The starting design was a nanobody that sat against a helical face and a neighbouring loop of its target, a bacterial GAF domain-containing protein. Every structure and every effect on binding described here came from a prediction model, and none was measured. Numbering is sequential along each chain, with no antibody scheme applied.

Target sequence: MVLDAIRGVLESMEPRRVKAERVADLIRRSCGYRWVGLYDVDRDKIAIIGWSGPGAPAYLRFPASKGLSGSAVRTRTTVVVNDVTADPRYLTAFGSTRSEMIVPVLDPATGSAIGTIDVESEHVNAFKDEDRALVEQCALVSAPLFIGRVVG

Starting nanobody: QVQLVETGGGLVQPGGSLRLSCAASGFTSGNILTGWARQVPGKGLEWVSYIFSSGYANYQDSVKGRFTISRDNAKSTVYLQMNSLKPEDTAVYYCATLLFSRGVYSLSISWGQGTQVTVSS

In CDR1, N31 made a backbone hydrogen bond with target R7, and L33 rested on target P144. In CDR2, F52 covered target L10, E11 and P144, while Y50 lay against target I147 and hydrogen-bonded to the P144 backbone. From CDR3, R102 formed a salt bridge with target D4, F100 met target V141, and L98 met target P108. The framework tryptophans W47 and W111 both reached target A109.

The first design was L33I+S54Q+Y56F+Y105P. The old residues had touched target P144, E11, M13, and L3 with Q137, respectively. So altered, the binder was predicted to bind much less readily, and it could not be placed reliably on the target. Proline may have distorted CDR3 as well as removing an aromatic contact, but any of the four could have contributed. The starting design remained the reference, the best so far and the parent of the next design.

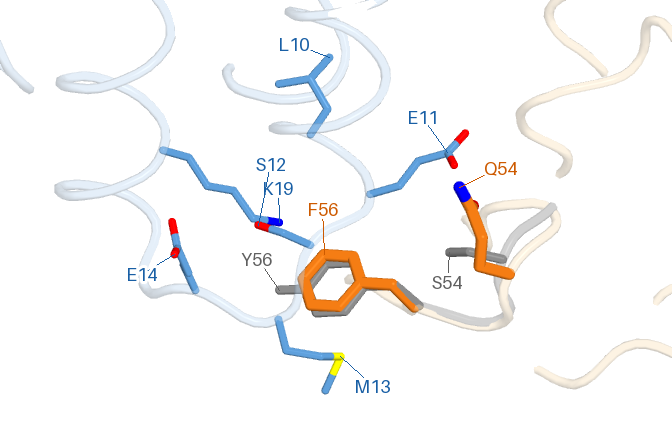
Y56F and S54Q, laid onto the earlier pose near target E11, M13 and K19, with old side chains gray, new ones orange and target residues blue. In every panel, a dashed line is a polar contact in that particular model; the text counts only contacts that most of the models share.

S106D+L107M changed two CDR3 neighbours: S106 had no consistent contact, and L107 only grazed target L140. The computed verdict was reduced binding, and the pair was dropped. The pose was too uncertain to explain why, though a carboxylate near the greasy patch around target L140 may have been unwelcome.

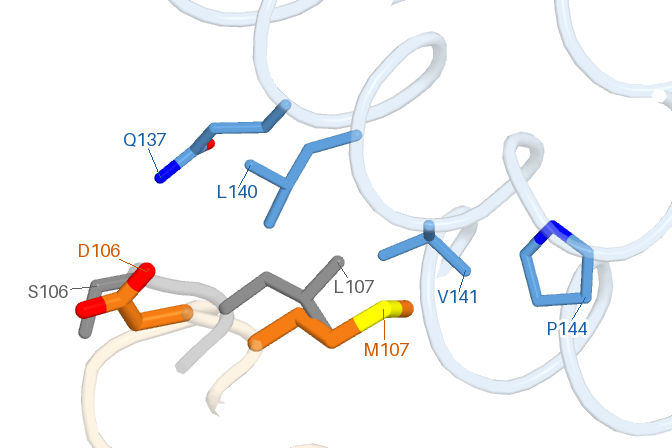
L107M and S106D beside target Q137, L140, V141 and P144.

Next came L33Y+N58V+Y59L+I109V. L33 had rested on target P144, N58 and Y59 had no regular partners, and I109 brushed target P108 and A109. The model suggested that these substitutions would improve binding, and the design became the reference. Y33 spanned target P108, V141 and P144 and hydrogen-bonded to the L140 backbone. V58 found target I147, V109 settled on target P108, and L59 just reached target G148.

The pose also shifted: I32 gained target V141 and Y50 a hydrogen bond to target D107, while F100 and Y105 lost their packing. Tyrosine plausibly suited position 33 by covering nonpolar surface while satisfying a backbone polar group, but its share of the gain was not isolated.

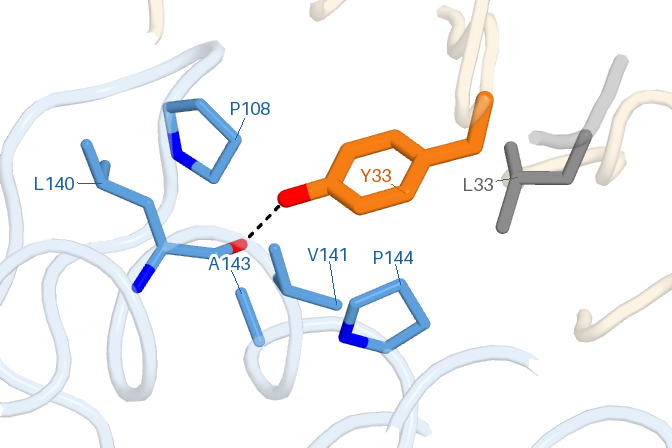
L33Y among target P108, L140, V141 and P144.

In the shifted pose N31 had no steady partner, and Y105 made a backbone hydrogen bond with target Q137. Against this reference, N31I+Y105K was predicted to give a better binder, and it was carried forward. I31 only skimmed target R7 and K105 only skimmed target Q137, while Y50 lost its packing with target P144 and V58 with target I147. The contacts did not explain the gain.

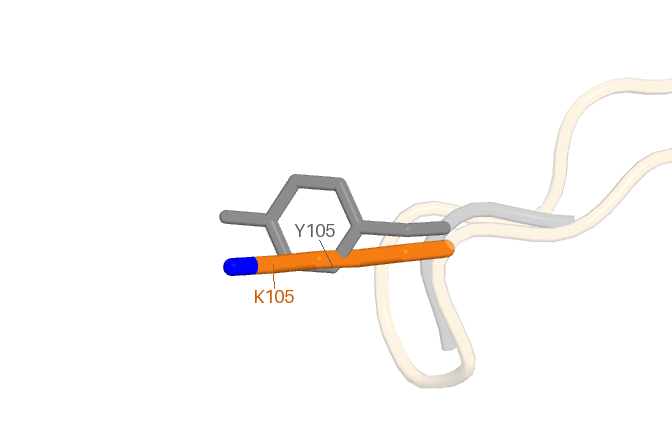
Y105K, with no target residue close enough to be drawn.

Y50F+S54R replaced two hydrogen-bonding residues. Y50 had bonded to target D107 while lying against P108 and I147, and S54 had bonded to target E11. I'd call the pair a predicted loser, and it was not kept. F50 touched target P144 and I147 but had no hydroxyl to offer D107. R54 made a salt bridge with target E11, yet also came close to the like charge of target R7. Either the missing hydroxyl or that repulsion could have outweighed the new bridge.

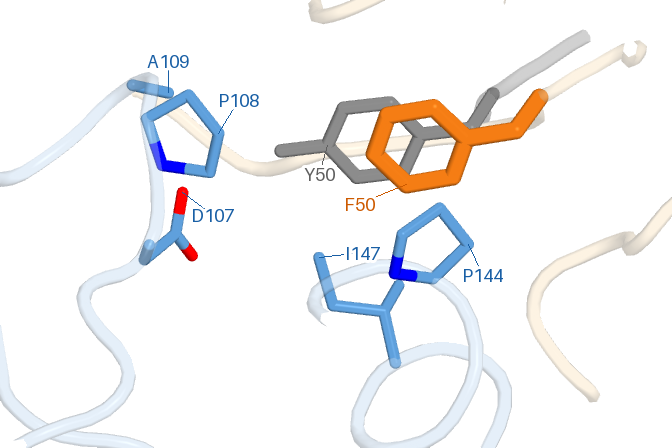
Y50F near target D107, P108, P144 and I147.

The next design was S54R+F100Y+V104T+L107M. S54 had its bond to target E11, F100 grazed target L3, V104 had no stable contact, and L107 lay across target Q137, L140 and V141. With these substitutions the binder was predicted to bind more readily, and it took over as the reference. Y100 and M107 both now pressed against target L3, with M107 keeping the leucine's partners as well. R54 lay along target E11, and T104 remained free. Y50 regained target P144, and K105 made a backbone hydrogen bond with target Q137.

Fuller coverage of target L3, helped by methionine's longer, flexible side chain, was a likely reason. S54R and L107M had each appeared in a losing design, so neither could be judged apart from its companions.

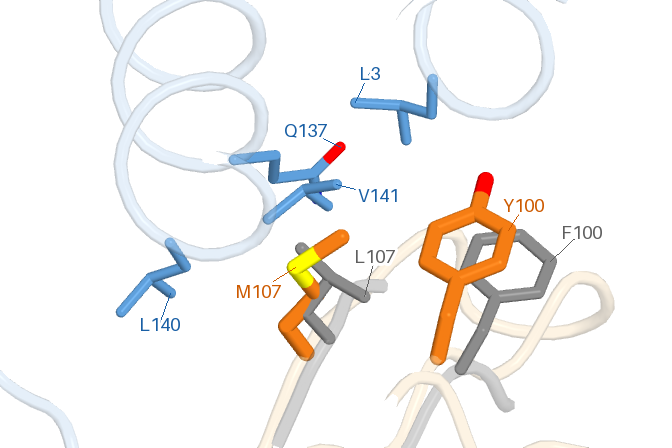
L107M and F100Y beside target L3, Q137, L140 and V141.

Y33F+R54S+K105Y+M107L restored three starting residues and removed the hydroxyl with which Y33 bonded to the target L140 backbone. R54 had touched target E11, K105 target Q137, and M107 the target patch from L3 to V141. The modelled verdict was sharply reduced binding, so the reference stood. F33 kept only target P144, L107 kept only target L140, and S54 and Y105 made glancing contacts. Y50 also lost its bond to target D107. Since the three restored residues had coexisted with Y33 in an earlier reference, I suspected the lost hydroxyl, without proof.

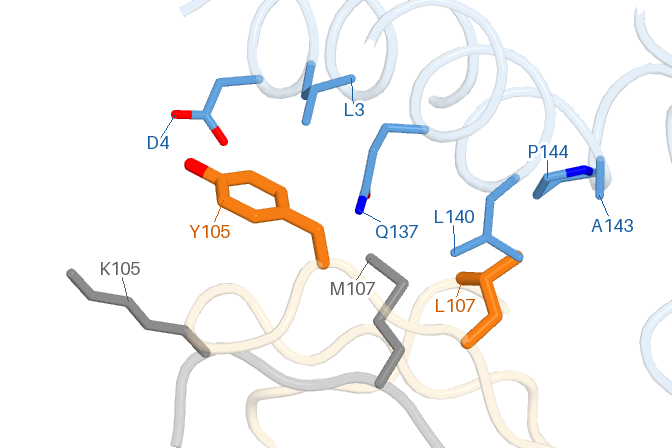
M107L and K105Y near target L3, Q137 and L140, with the old binder laid onto the new pose.

F52E+R102K changed the ring that covered target R7, L10, E11 and P144, and the arginine paired with target D4. The prediction was that binding would be severely compromised, and the design was discarded. No dependable pose emerged. Lysine preserved the charge at 102, so the likelier problem was a carboxylate at 52, facing nonpolar surface and the acidic target E11.

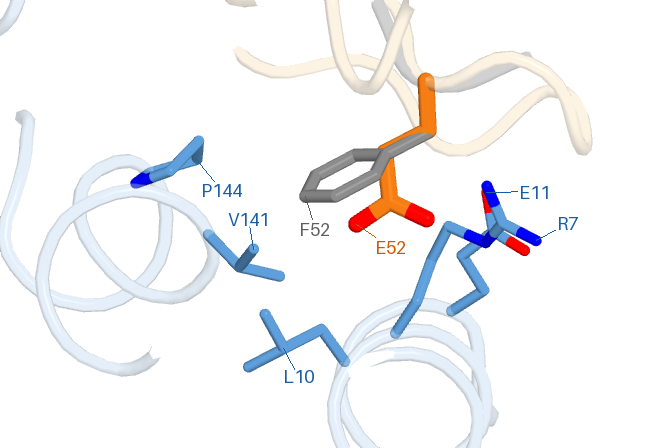
F52E, laid onto the earlier pose by target R7, L10, E11 and P144.

F52K+L98F+R102Y+S106F altered those two positions along with L98, which sat against target L140 and V141, and S106, which brushed target Q137. Against the reference it was predicted to be a far poorer binder, with no settled pose, and was set aside. Both charges had now fared badly at 52, consistent with a need for the ring, although the lost salt bridge and added CDR3 bulk may also have mattered.

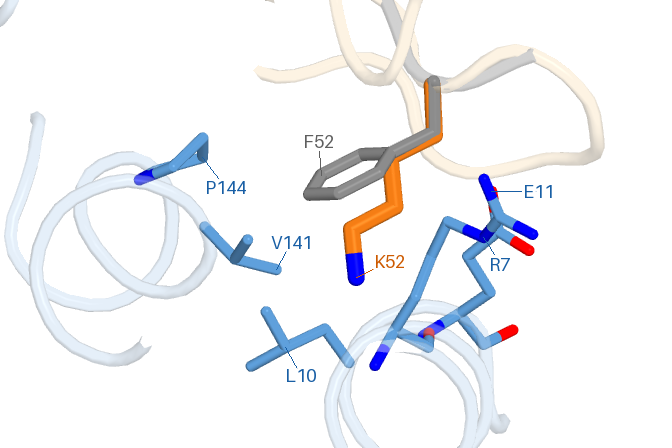
F52K, laid onto the earlier pose by target R7, L10, E11 and P144.

Y33H+Y50F replaced two adjacent tyrosines of the interface. Both lay against target P108 and P144, with Y33 bonding to the target L140 backbone and Y50 to target D107 and the A109 backbone. I'd call this a heavy loser in the prediction, and the reference was unchanged. The binder could not be positioned with confidence. Histidine is shorter and more polar than tyrosine, and phenylalanine has no hydroxyl, so the pair probably gave up both packing and anchoring hydrogen bonds.

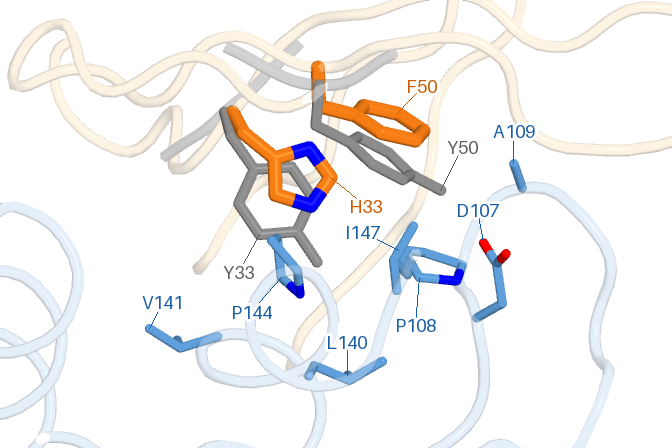
Y33H and Y50F, laid onto the earlier pose among target D107, P108, L140 and P144.

In I31P+Y33W+R54Y+K105L, Y33 was changed together with residues that had grazed target R7, lain along target E11 and bonded to target Q137, respectively. This binder was predicted to bind much less readily and was not retained. Without a trustworthy pose I could only guess that tryptophan fitted the tyrosine's site poorly, or that proline reshaped CDR1.

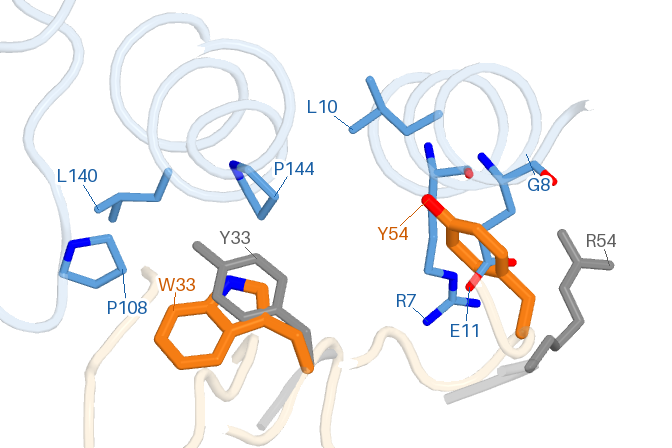
Y33W and R54Y, laid onto the earlier pose near target E11, P108, L140 and P144.

I32W+Y56L+Y100H+V109F followed. I32 had touched target R7 and V141, Y56 had lain against target E11 and bonded to K19, Y100 had covered target L3, and V109 had met target P108. The computed verdict was greatly reduced binding, leaving the reference in place. W32 reached further, to target L3 and D4, and F109 kept target P108. However, L56 lost the bond to target K19, and H100 had no lasting contact. Y33 also came off target P108, and Y50 lost its bond to target D107. The larger rings may have nudged the central tyrosines out of register.

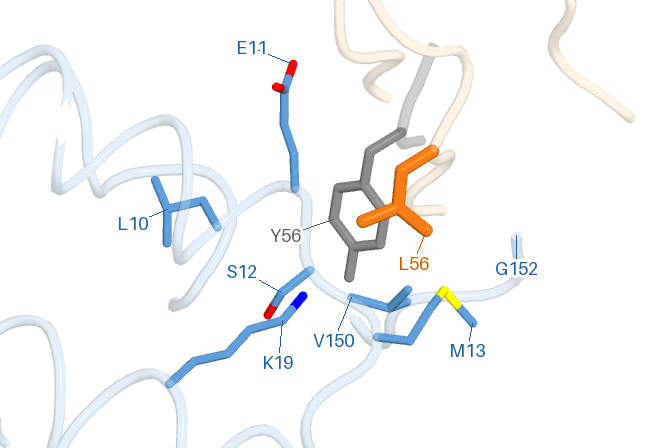
Y56L near target E11, M13, K19 and V150.

I32R+S53D+L98Y+V109F changed three aliphatic residues that together met target R7, P108, L140 and V141, plus S53, which skimmed target R7 and E11. Binding was expected to be badly compromised, and the design was dropped. No clear pose was found. R32 would have faced target R7 and D53 target E11, both like-charge pairings, and the two new rings may have crowded the interface.

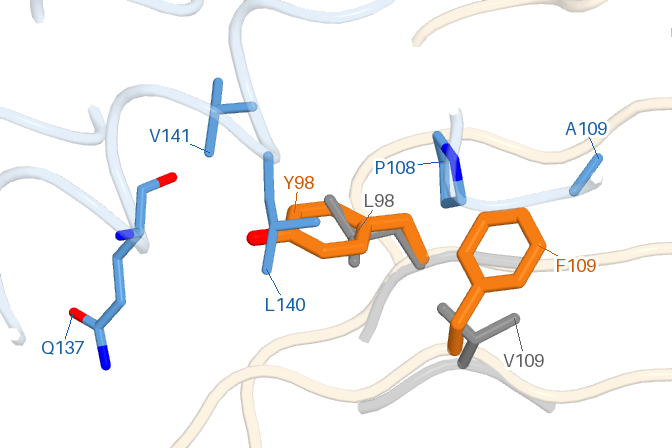
L98Y and V109F, laid onto the earlier pose by target P108, L140 and V141.

V58A+R102E shortened the residue touching target I147 and reversed the charge facing target D4. Against the reference it was predicted to be a poorer binder and was not adopted. A58 only grazed target P144, E102 had no steady partner, and Y100 slipped off target L3. Lost packing and the broken salt bridge probably both cost something, yet the binder still docked, so the bridge seemed helpful without being indispensable.

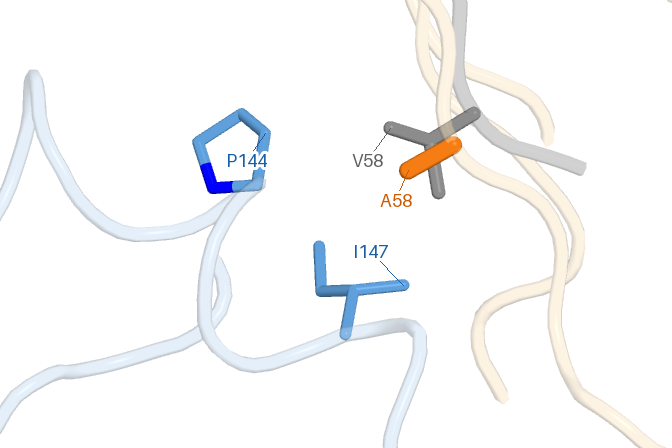
V58A beside target P144 and I147.

Y33E+R102S removed both the ring over target P108, V141 and P144 and the salt bridge to target D4. I'd call it a large predicted loss, and the reference held. The binder adopted a different pose, with E33 at target M1 and the V2 backbone, and S102 unengaged. Because even a charge reversal at 102 had been less damaging, glutamate in the tyrosine's nonpolar site was the likelier cause.

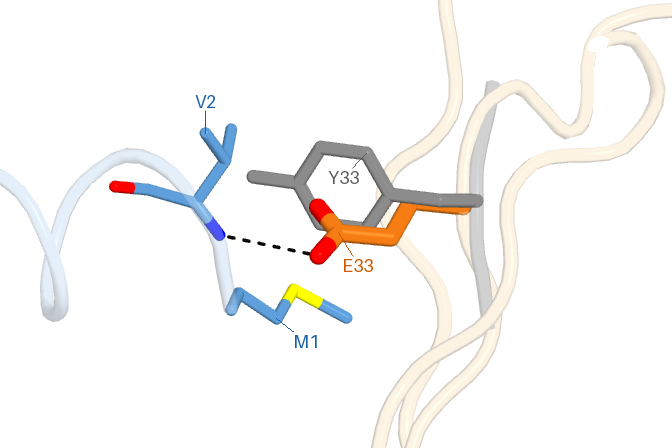
Y33E near target M1 and V2, with the old binder laid onto the new pose.

I32D+F52P+Y56H+R102K changed residues that between them contacted target D4, R7, L10, E11, K19, V141 and P144. The resulting binder was predicted to bind far less readily, could not be docked reliably, and was rejected. Aspartate would have put charge against target V141, and proline could hardly have replaced the ring at 52, but the effects could not be separated.

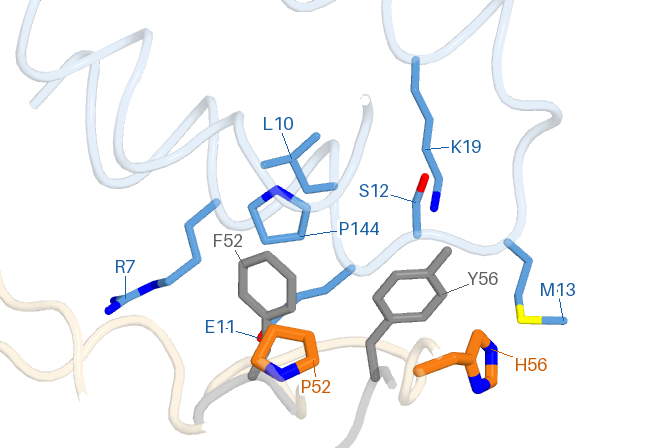
F52P and Y56H, laid onto the earlier pose near target L10, E11, K19 and P144.

In I32E+R54N+V58L+R102N, the old residues had met target R7 with V141, E11, I147 and D4, respectively. The predicted verdict was much weaker binding, and the design was not kept. Again the pose was unresolved. Charges of both signs at 32 had now accompanied large losses, which suggested a preference for a nonpolar residue there.

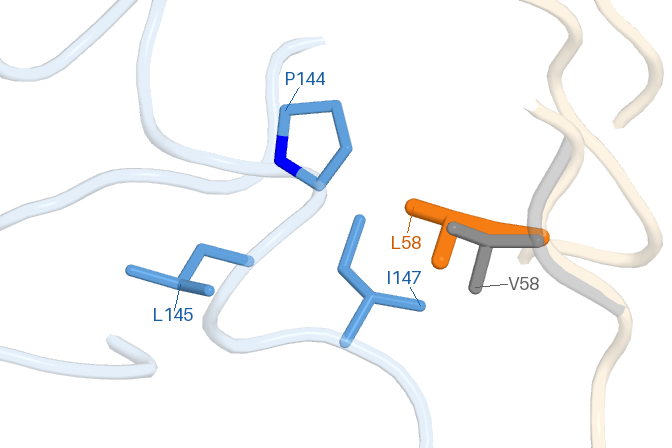
V58L, laid onto the earlier pose beside target P144, L145 and I147.

The best design overall was therefore the reference established by S54R+F100Y+V104T+L107M, which also carried N31I+L33Y+N58V+Y59L+Y105K+I109V. It was predicted to bind far better than the start, although its modelled interface was only moderately confident.

Final nanobody: QVQLVETGGGLVQPGGSLRLSCAASGFTSGIIYTGWARQVPGKGLEWVSYIFSRGYAVLQDSVKGRFTISRDNAKSTVYLQMNSLKPEDTAVYYCATLLYSRGTKSMSVSWGQGTQVTVSS

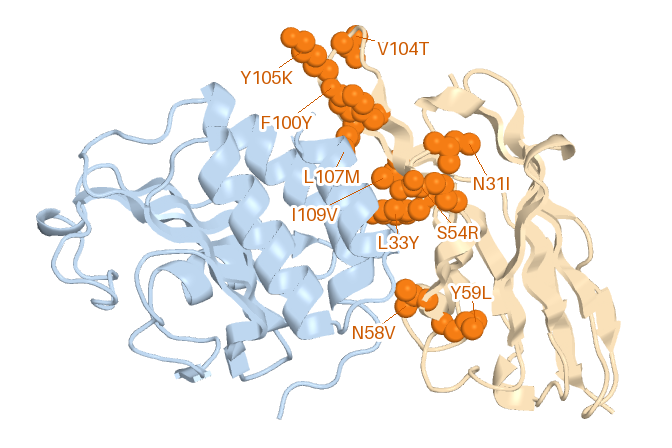
The final complex, with the target pale blue, the binder pale orange and the side chains that differ from the start as orange spheres.

For this target, the predictions favored an aromatic centre with well-placed hydroxyls. Binder Y33 covered target P108, V141 and P144 and bonded to the L140 backbone, Y50 bonded to target D107 and the A109 backbone, and F52 covered target L10 and P144. Around them, the favored residues were aliphatic: I32, L98 and M107 over the target V141 patch, V58 against target I147, and V109 against target P108. Toward the rim, the best design had Y100 on target L3, Y56 bonding to target K19, and R102 pairing with target D4.

The predictions disfavored charge at binder positions 32, 33 and 52, loss of either central tyrosine hydroxyl, and larger rings at 32, 33, 98 or 109. Since every design combined substitutions, these preferences were inferred from recurring patterns, and none was tested alone.